# A nanobody against a Rothia PqqD family protein

Target, a PqqD family protein from Rothia: MEKQIDPLYLRAEHTAFVYETDLDDSQEGSDKLYLANLLTSELLVLEGSGPVIWDLLDEPKTANTLMTQVAETFEVSVETVEGPVLSFLSSLENQGFVQH

Starting nanobody: QVQLVESGGGLVQAGGSLRLSCAASRRDGGILGMAWFRQAPGKEREFVAKIFIGIDRTTYGDSVKGRFTISRDKGKNTVYLQMDSLKPEDTAVYYCAARPVRFGFYSSDDYDYWGQGTQVTVSS

Structure prediction before any mutation:
Amino acid sequence: MEKQIDPLYLRAEHTAFVYETDLDDSQEGSDKLYLANLLTSELLVLEGSGPVIWDLLDEPKTANTLMTQVAETFEVSVETVEGPVLSFLSSLENQGFVQH
Amino acid sequence: QVQLVESGGGLVQAGGSLRLSCAASRRDGGILGMAWFRQAPGKEREFVAKIFIGIDRTTYGDSVKGRFTISRDKGKNTVYLQMDSLKPEDTAVYYCAARPVRFGFYSSDDYDYWGQGTQVTVSS
């Protein structure tokens, strides 16, 4: 039986991003992150926990490491975040913002 | 449910400093963001400062920018408001508020949880 390799996820090359708070630091309640893929012109807005997961990808990480760090950040169980984190990574990869 | 408890309010002379604390009890989910609001008698509730948990990005109301600092204690659900160069205009009840974490590509910007408030009085 062959062991499964645990790939490192990272931000795709040619991705630009800006936190909304860097554009307007007096805005109540806005926690958005704007992403652009400079090769494809794909644009994406992250809200909720998405900006936190993106921030954690400032260095390459396995999905298991990401799940652990997200769970620690929000002080919830790893089981709570497993599905959402995997779905998030898959979605961003399909849109060209994350690779592994 | 999240329960928020503010502390650190009181009476201070103009030009002085106070530090407010807001402790959050965890229940069945995490906190995405915490904020301070204030309300003086006869006035609308005013945004003071907020912090986005996890990435620690902060924003401030124009009236307090440069004088107040919001911060948090990692590993504890406690948020602080350091208030420097206080003015009589800063007199108000200060409320702590929290946004629950939502997973997915969208979330509400609503603060679902509020503390009971702590009085800050700045005398001239």
């Amino acid at each position: 039986m062959e062991k499964q390799i645990d790939p490192l996820y990272l931000r795709a090359e040619h991705t630009a991003f800006v936190y909304e708070t860097d554009l307007d630091d007096s805005q109540e309640g806005s926690d958005k992150l704007y992403l652009a893929n400079l090769l494809t012109s794909e644009l994406l807005v992250l809200e909720g926990s998405g900006p936190v997961i993106w921030d954690l990808l400032d260095e390459p990480k396995t999905a298991n490491t990401l799940m652990t760090q997200v769970a620690e950040t929000f002080e919830v169980s790893v089981e709570t975040v497993e599905g959402p984190v995997l779905s998030f990574l898959s979605s961003l990869e399909n849109q060209g913002f994350v690779q592994h | 449910q999240v329960q928020l408890v503010e502390s650190g309010g009181g009476l201070v002379q103009a030009g002085g400093s106070l530090r407010l604390s807001c402790a959050a009890s965890r229940r069945d989910g995490g906190i995405l963001g915490m904020a301070w609001f204030r309300q003086a008698p006869g006035k609308e509730r005013e945004f003071v400062a907020k912090i986005f948990i996890g990435i620690d990005r902060t924003t401030y109301g124009d009236s307090v920018k440069g004088r107040f600092t919001i911060s948090r204690d990692k590993g504890k659900n406690t948020v602080y408001l350091q208030m420097d160069s206080l003015k009589p205009e800063d007199t108000a009840v200060y409320y702590c508020a929290a946004r629950p974490v939502r997973f997915g590509f969208y979330s509400s910007d609503d603060y679902d949880y509020w503390g009971q408030g702590t009085q800050v009085t700045v005398s001239s």

The site on the target combines nonpolar helical surfaces (P51, V52, F74, V81, P84, F88) with an acidic stretch running from D22 to D31. The nanobody's CDR2 lies over target Y19 and V52, while CDR3 reaches from F74 to F88. Numbering is sequential along each chain, with no antibody scheme.

All structures and outcomes here are computational predictions, and none comes from an assay. Each mutant is made from, and compared with, the best design so far, called the incumbent.

## 1. R57Y

The binder is altered by R57Y, and its predicted grip on the target is greatly loosened. R57, in CDR2, rests against target Y19 and forms a salt bridge with target D22. The mutant has no reliable pose, plausibly because tyrosine cannot supply that charge pairing.

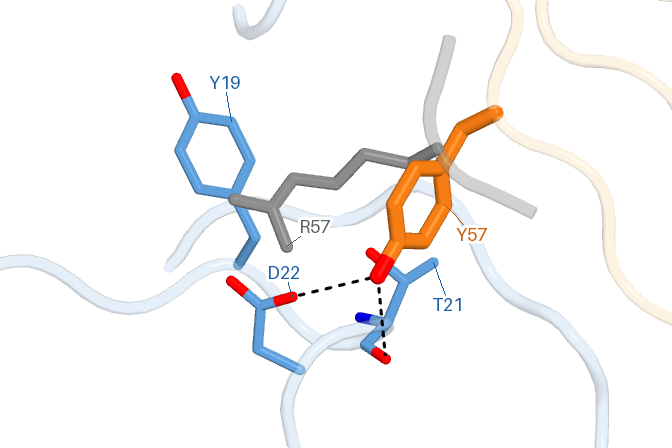
R57Y near target Y19, T21 and D22, with the old side chain gray, the new one orange and target residues blue. Only one of the repeated predictions is pictured each time, with dashes for its possible hydrogen bonds; the discussion ignores those that don't recur across predictions.

## 2. K50F + R57P

K50F + R57P on the target: probable severe impairment. These CDR2 changes remove the charges paired with target D31 and D22, respectively, and proline also restricts the backbone. The model cannot place the mutant with confidence, and neither change can be blamed alone.

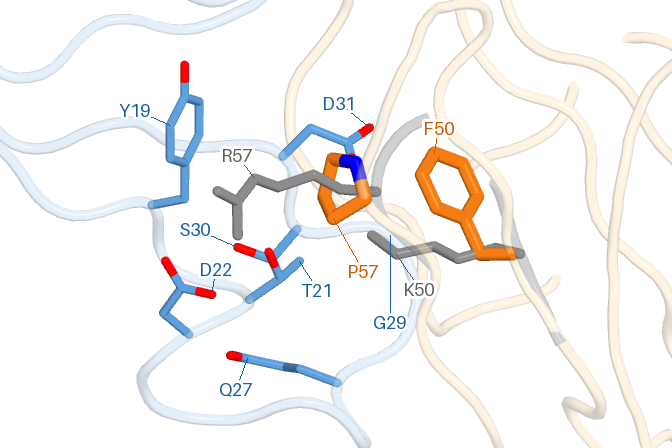
K50F + R57P laid onto the earlier design's pose, near target Y19, D22 and D31.

## 3. I31L

In the I31L mutant, predicted recognition of the target is about equal to the incumbent's. Both side chains at this CDR1 position only graze target F74, so exchanging the isomers probably matters little. I31 stays.

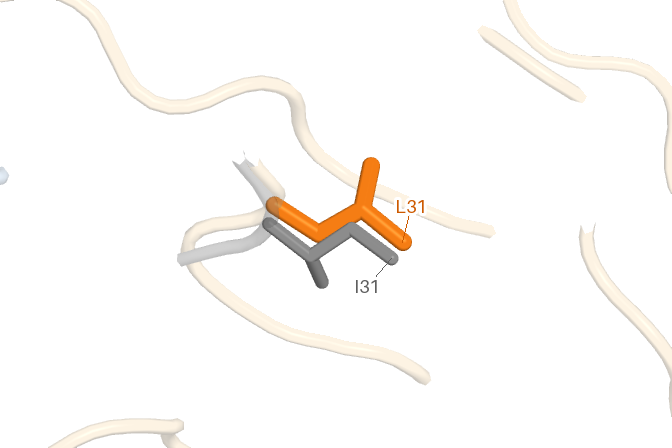
I31L, with no target residue close enough to be drawn.

## 4. I31P

The change I31P greatly weakens the modelled grip and leaves the pose uncertain. Losing a glancing contact with target F74 hardly explains this. Since leucine is tolerated, proline more likely distorts the CDR1 backbone.

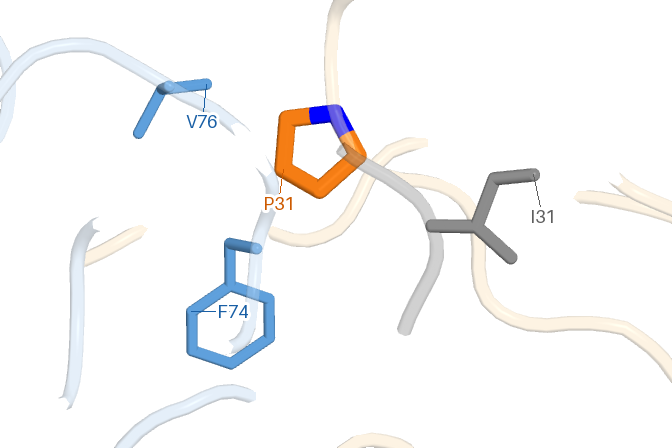
I31P near target F74 and V76.

## 5. F52H

F52H is a probable impairment. In CDR2, F52 lies against target D31, P51 and V52. Histidine keeps D31 and hydrogen-bonds to the target's G48 backbone, but gives up P51 and V52. Elsewhere, binder F37 leaves target E28, F103 leaves target F74, and the K50 salt bridge breaks. A polar ring seems ill suited to this partly nonpolar spot.

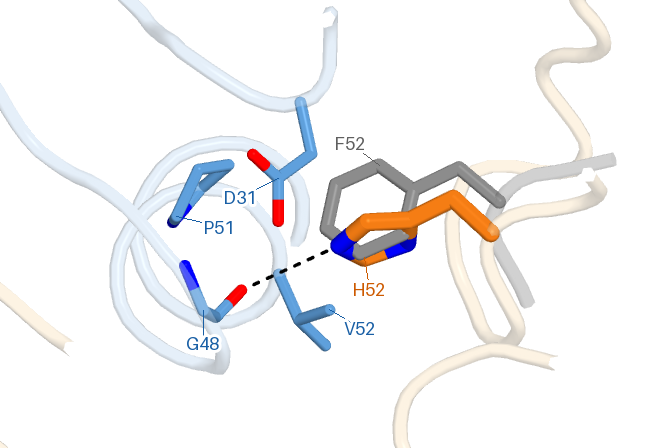
F52H with target D31, G48, P51 and V52.

## 6. G29L + F103W

With G29L + F103W, predicted recognition stays about level. Binder position 29, in CDR1, only brushes target V76 before and after. In CDR3, tryptophan keeps phenylalanine's contacts with target S49, F74, V81 and P84 and adds V70. The larger ring appears to fit, but the pair brings no net gain and is dropped.

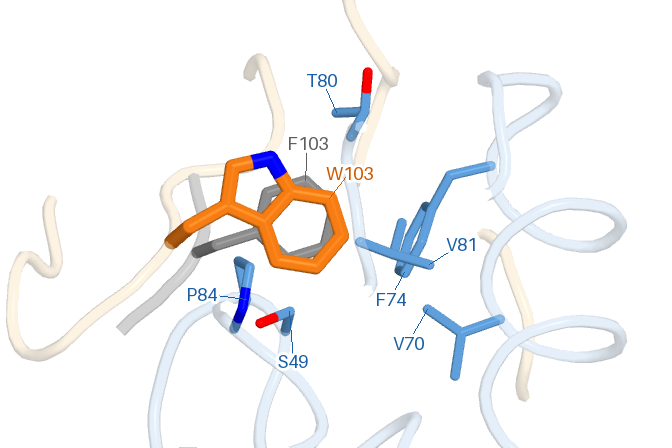
F103W with target S49, V70, F74, V81 and P84.

## 7. G104I

Introducing G104I sharply loosens the predicted grip, and no dependable pose emerges. This CDR3 glycine skims target E47 and S49. A branched side chain may find no room there, or may forbid a backbone turn that glycine allows.

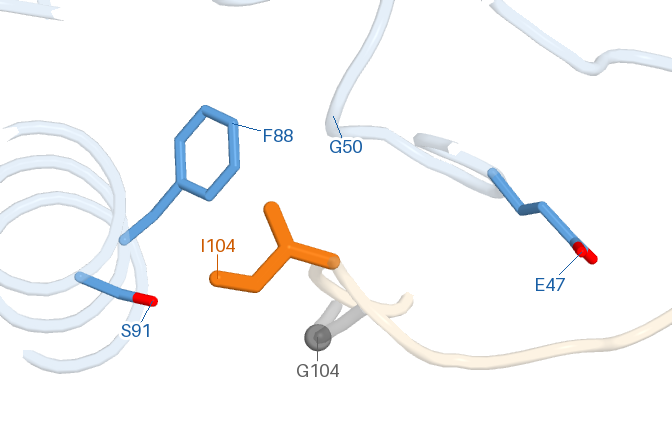
G104I near target E47, G50, F88 and S91.

## 8. I55S

I55S on the target: probable impairment. I55, in CDR2, sits against target Y19, V52 and D55. The mutant's placement is unresolved, but small, polar serine would be expected to cover the ring and valine poorly.

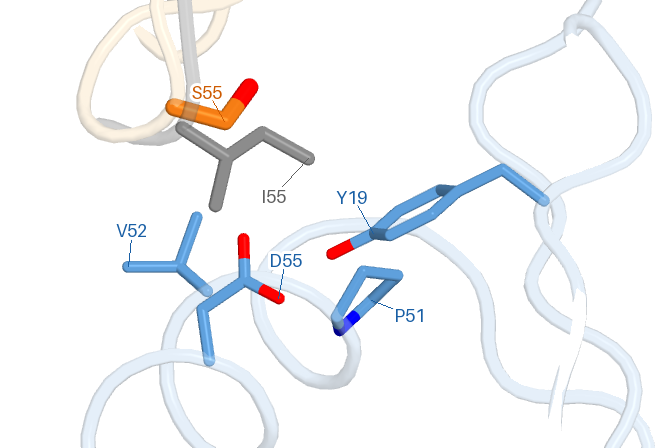
I55S near target Y19, P51, V52 and D55.

## 9. G54P

In the G54P mutant, predicted recognition is far poorer than in the incumbent. G54 makes only marginal contact with target T73, and the mutant yields no trustworthy pose. Proline's rigidity may reshape CDR2 and displace neighboring I55.

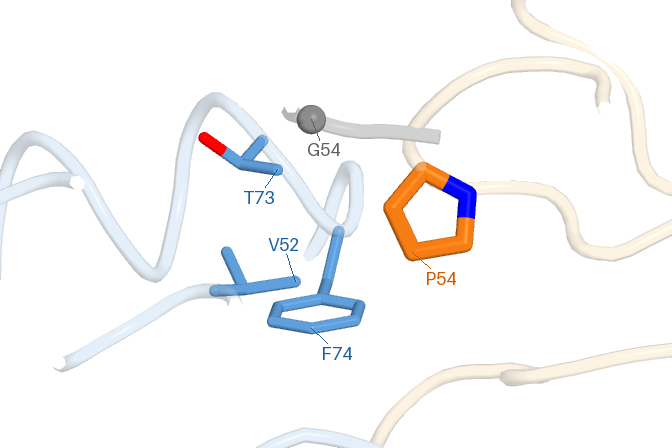
G54P near target V52, T73 and F74.

## 10. G30D

The binder is altered by G30D, and its computed grip is much weaker. This CDR1 glycine lies at the fringe of target F74 and V76. With no settled pose, the cause is uncertain: charge may be unwelcome beside these nonpolar residues, or the loop may need glycine's flexibility.

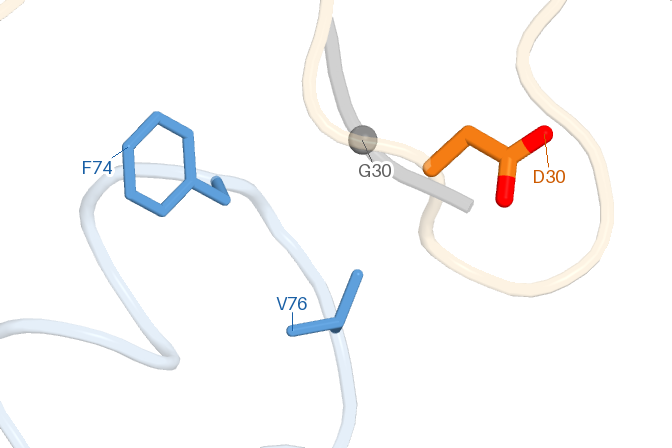
G30D laid onto the earlier design's pose, near target F74 and V76.

## 11. I55L + F103I

I55L + F103I is a probable improvement and becomes the incumbent. L55 keeps target Y19, V52 and D55 and adds P51. I103 keeps target F74, V81 and P84, trading S49 for V85, while the backbone of binder G104 gains a hydrogen bond to target S49. Meanwhile, binder K50 loses its salt bridge to target D31, and binder D109 comes close to that like charge. A better nonpolar fit may outweigh these costs, though the credit cannot be divided between the changes.

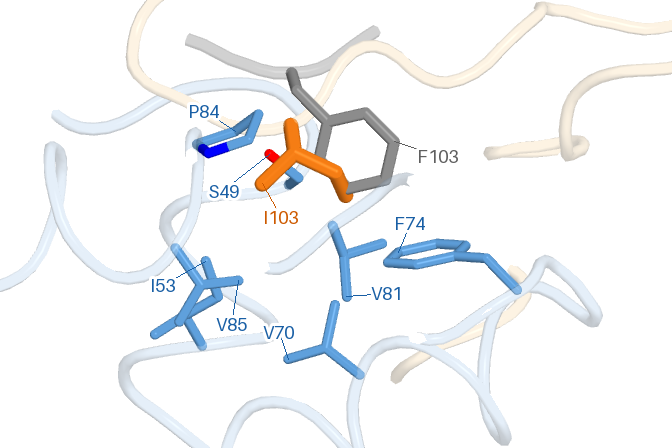
F103I with target S49, F74, V81, P84 and V85.

## 12. R57K

With R57K, predicted recognition matches the incumbent's. Lysine gives up arginine's contact with target Y19 and its hydrogen bond to T21, but leans on T21 and preserves the D22 salt bridge. Given the tyrosine result, positive charge seems to be what counts here. R57 is retained.

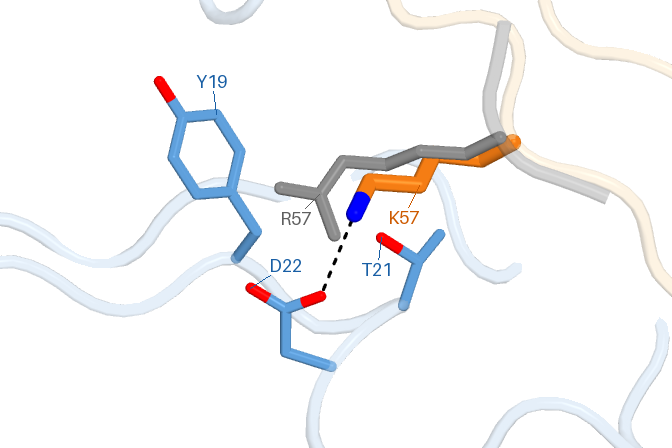
R57K with target Y19, T21 and D22.

## 13. L55T

The change L55T greatly loosens the modelled grip. Leucine spans target Y19, P51, V52 and D55, whereas threonine scarcely reaches V52. Binder R57 also loses its hydrogen bond to target T21. As with serine, a short polar side chain apparently cannot fill this spot.

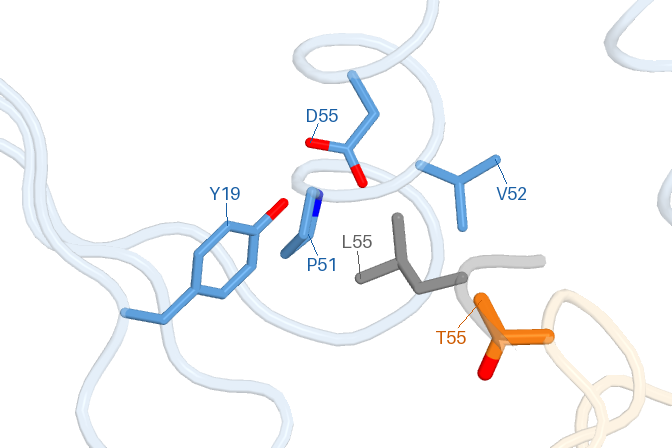
L55T with target Y19, P51, V52 and D55.

## 14. G30S + T59F

G30S + T59F on the target: probable severe impairment. In CDR2, F59 exchanges threonine's hydrogen bond to the target's Q27 backbone for contact with target T21, G29, S30 and D31. The new CDR1 serine makes no lasting contact. Binder I31 gains target F74 and R72 pairs with target E75, but L32 loses target G48 and F74, and V101 also loses F74. Either change could drive this rearrangement, although G30D already casts suspicion on replacing the glycine.

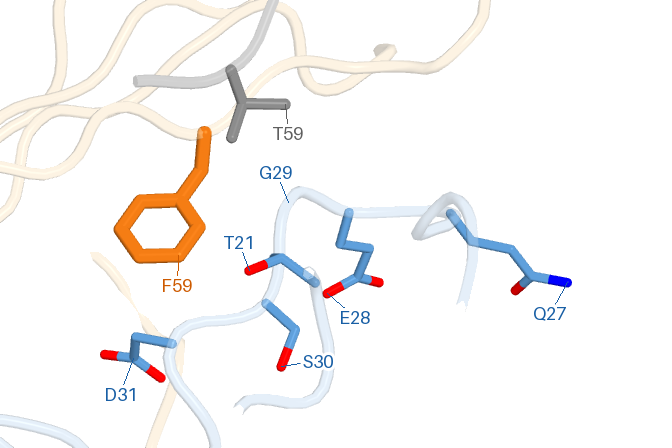
T59F with target T21, Q27, G29, S30 and D31.

## 15. K50D

In the K50D mutant, predicted recognition improves over the incumbent, and the change is kept. K50, no longer paired with target D31, touches target G29 and hydrogen-bonds to its backbone. Aspartate also bonds to that backbone. Binder R57 gains contact with target T21, I103 shifts from target V85 to V70, and binder D109 no longer crowds target D31. An acid is surprising beside an acidic loop, but its shorter side chain may let the surfaces settle better.

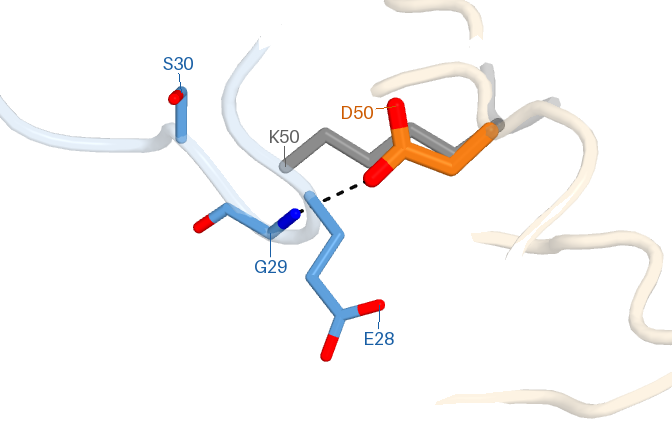
K50D with target E28, G29 and S30.

## 16. F52L

The binder is altered by F52L, which tightens its predicted grip and gives a new incumbent. Leucine keeps target D31 but loses V52. Binder D50 now rests against target G29, and T59 hydrogen-bonds to that residue's backbone. Binder R26 and L32 lose their contacts with target F74, and F37 loses target E28. The contacts do not clearly explain the gain. Leucine, smaller than phenylalanine and less polar than histidine, may let the target's loop approach more closely.

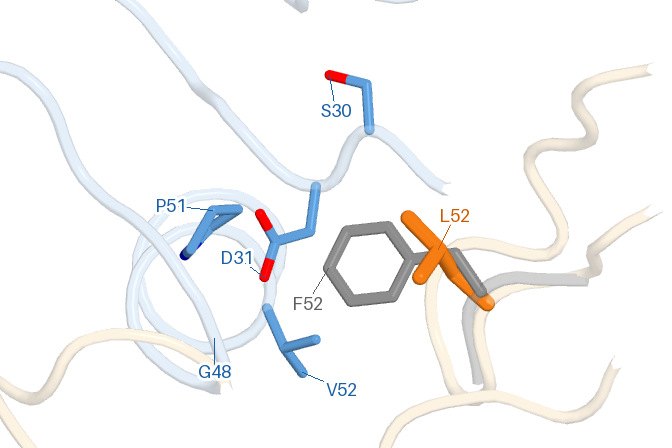
F52L with target S30, D31, G48, P51 and V52.

## The resulting design

The best design overall carries K50D + F52L + I55L + F103I: QVQLVESGGGLVQAGGSLRLSCAASRRDGGILGMAWFRQAPGKEREFVADILIGLDRTTYGDSVKGRFTISRDKGKNTVYLQMDSLKPEDTAVYYCAARPVRIGFYSSDDYDYWGQGTQVTVSS

Its predicted binding is far better than the starting nanobody's, and its interface is modelled with confidence.

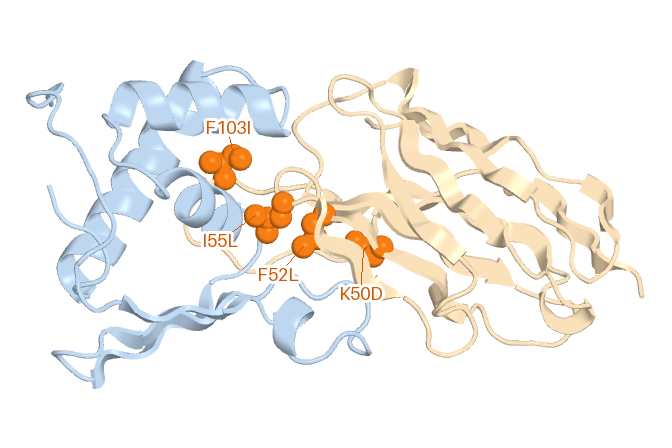
The whole final complex, with the target pale blue, the binder pale orange and side chains that differ from the start as orange spheres.

## What this target wants

The predictions favor nonpolar side chains on the helical surfaces. Binder L55 covers target Y19, P51 and V52, and I103 meets target V70, F74, V81 and P84. Binder V101 also touches target F74, and F105 lies on target L44, L46 and F88, though neither position was varied.

Along the acidic stretch, they favor arginine or lysine at binder position 57 to pair with target D22. Positive charge is not needed throughout: aspartate is preferred at 50, with leucine at 52 and T59 bonding to the target's G29 backbone. In the final model, binder R27 also pairs with target E75, and the CDR3 backbone hydrogen-bonds to target S49.

The predictions argue against short polar residues at binder position 55, histidine at 52, loss of the charge at 57, and proline at 31 or 54. Binder glycines 30, 54 and 104 appear best left alone, however slight their contacts.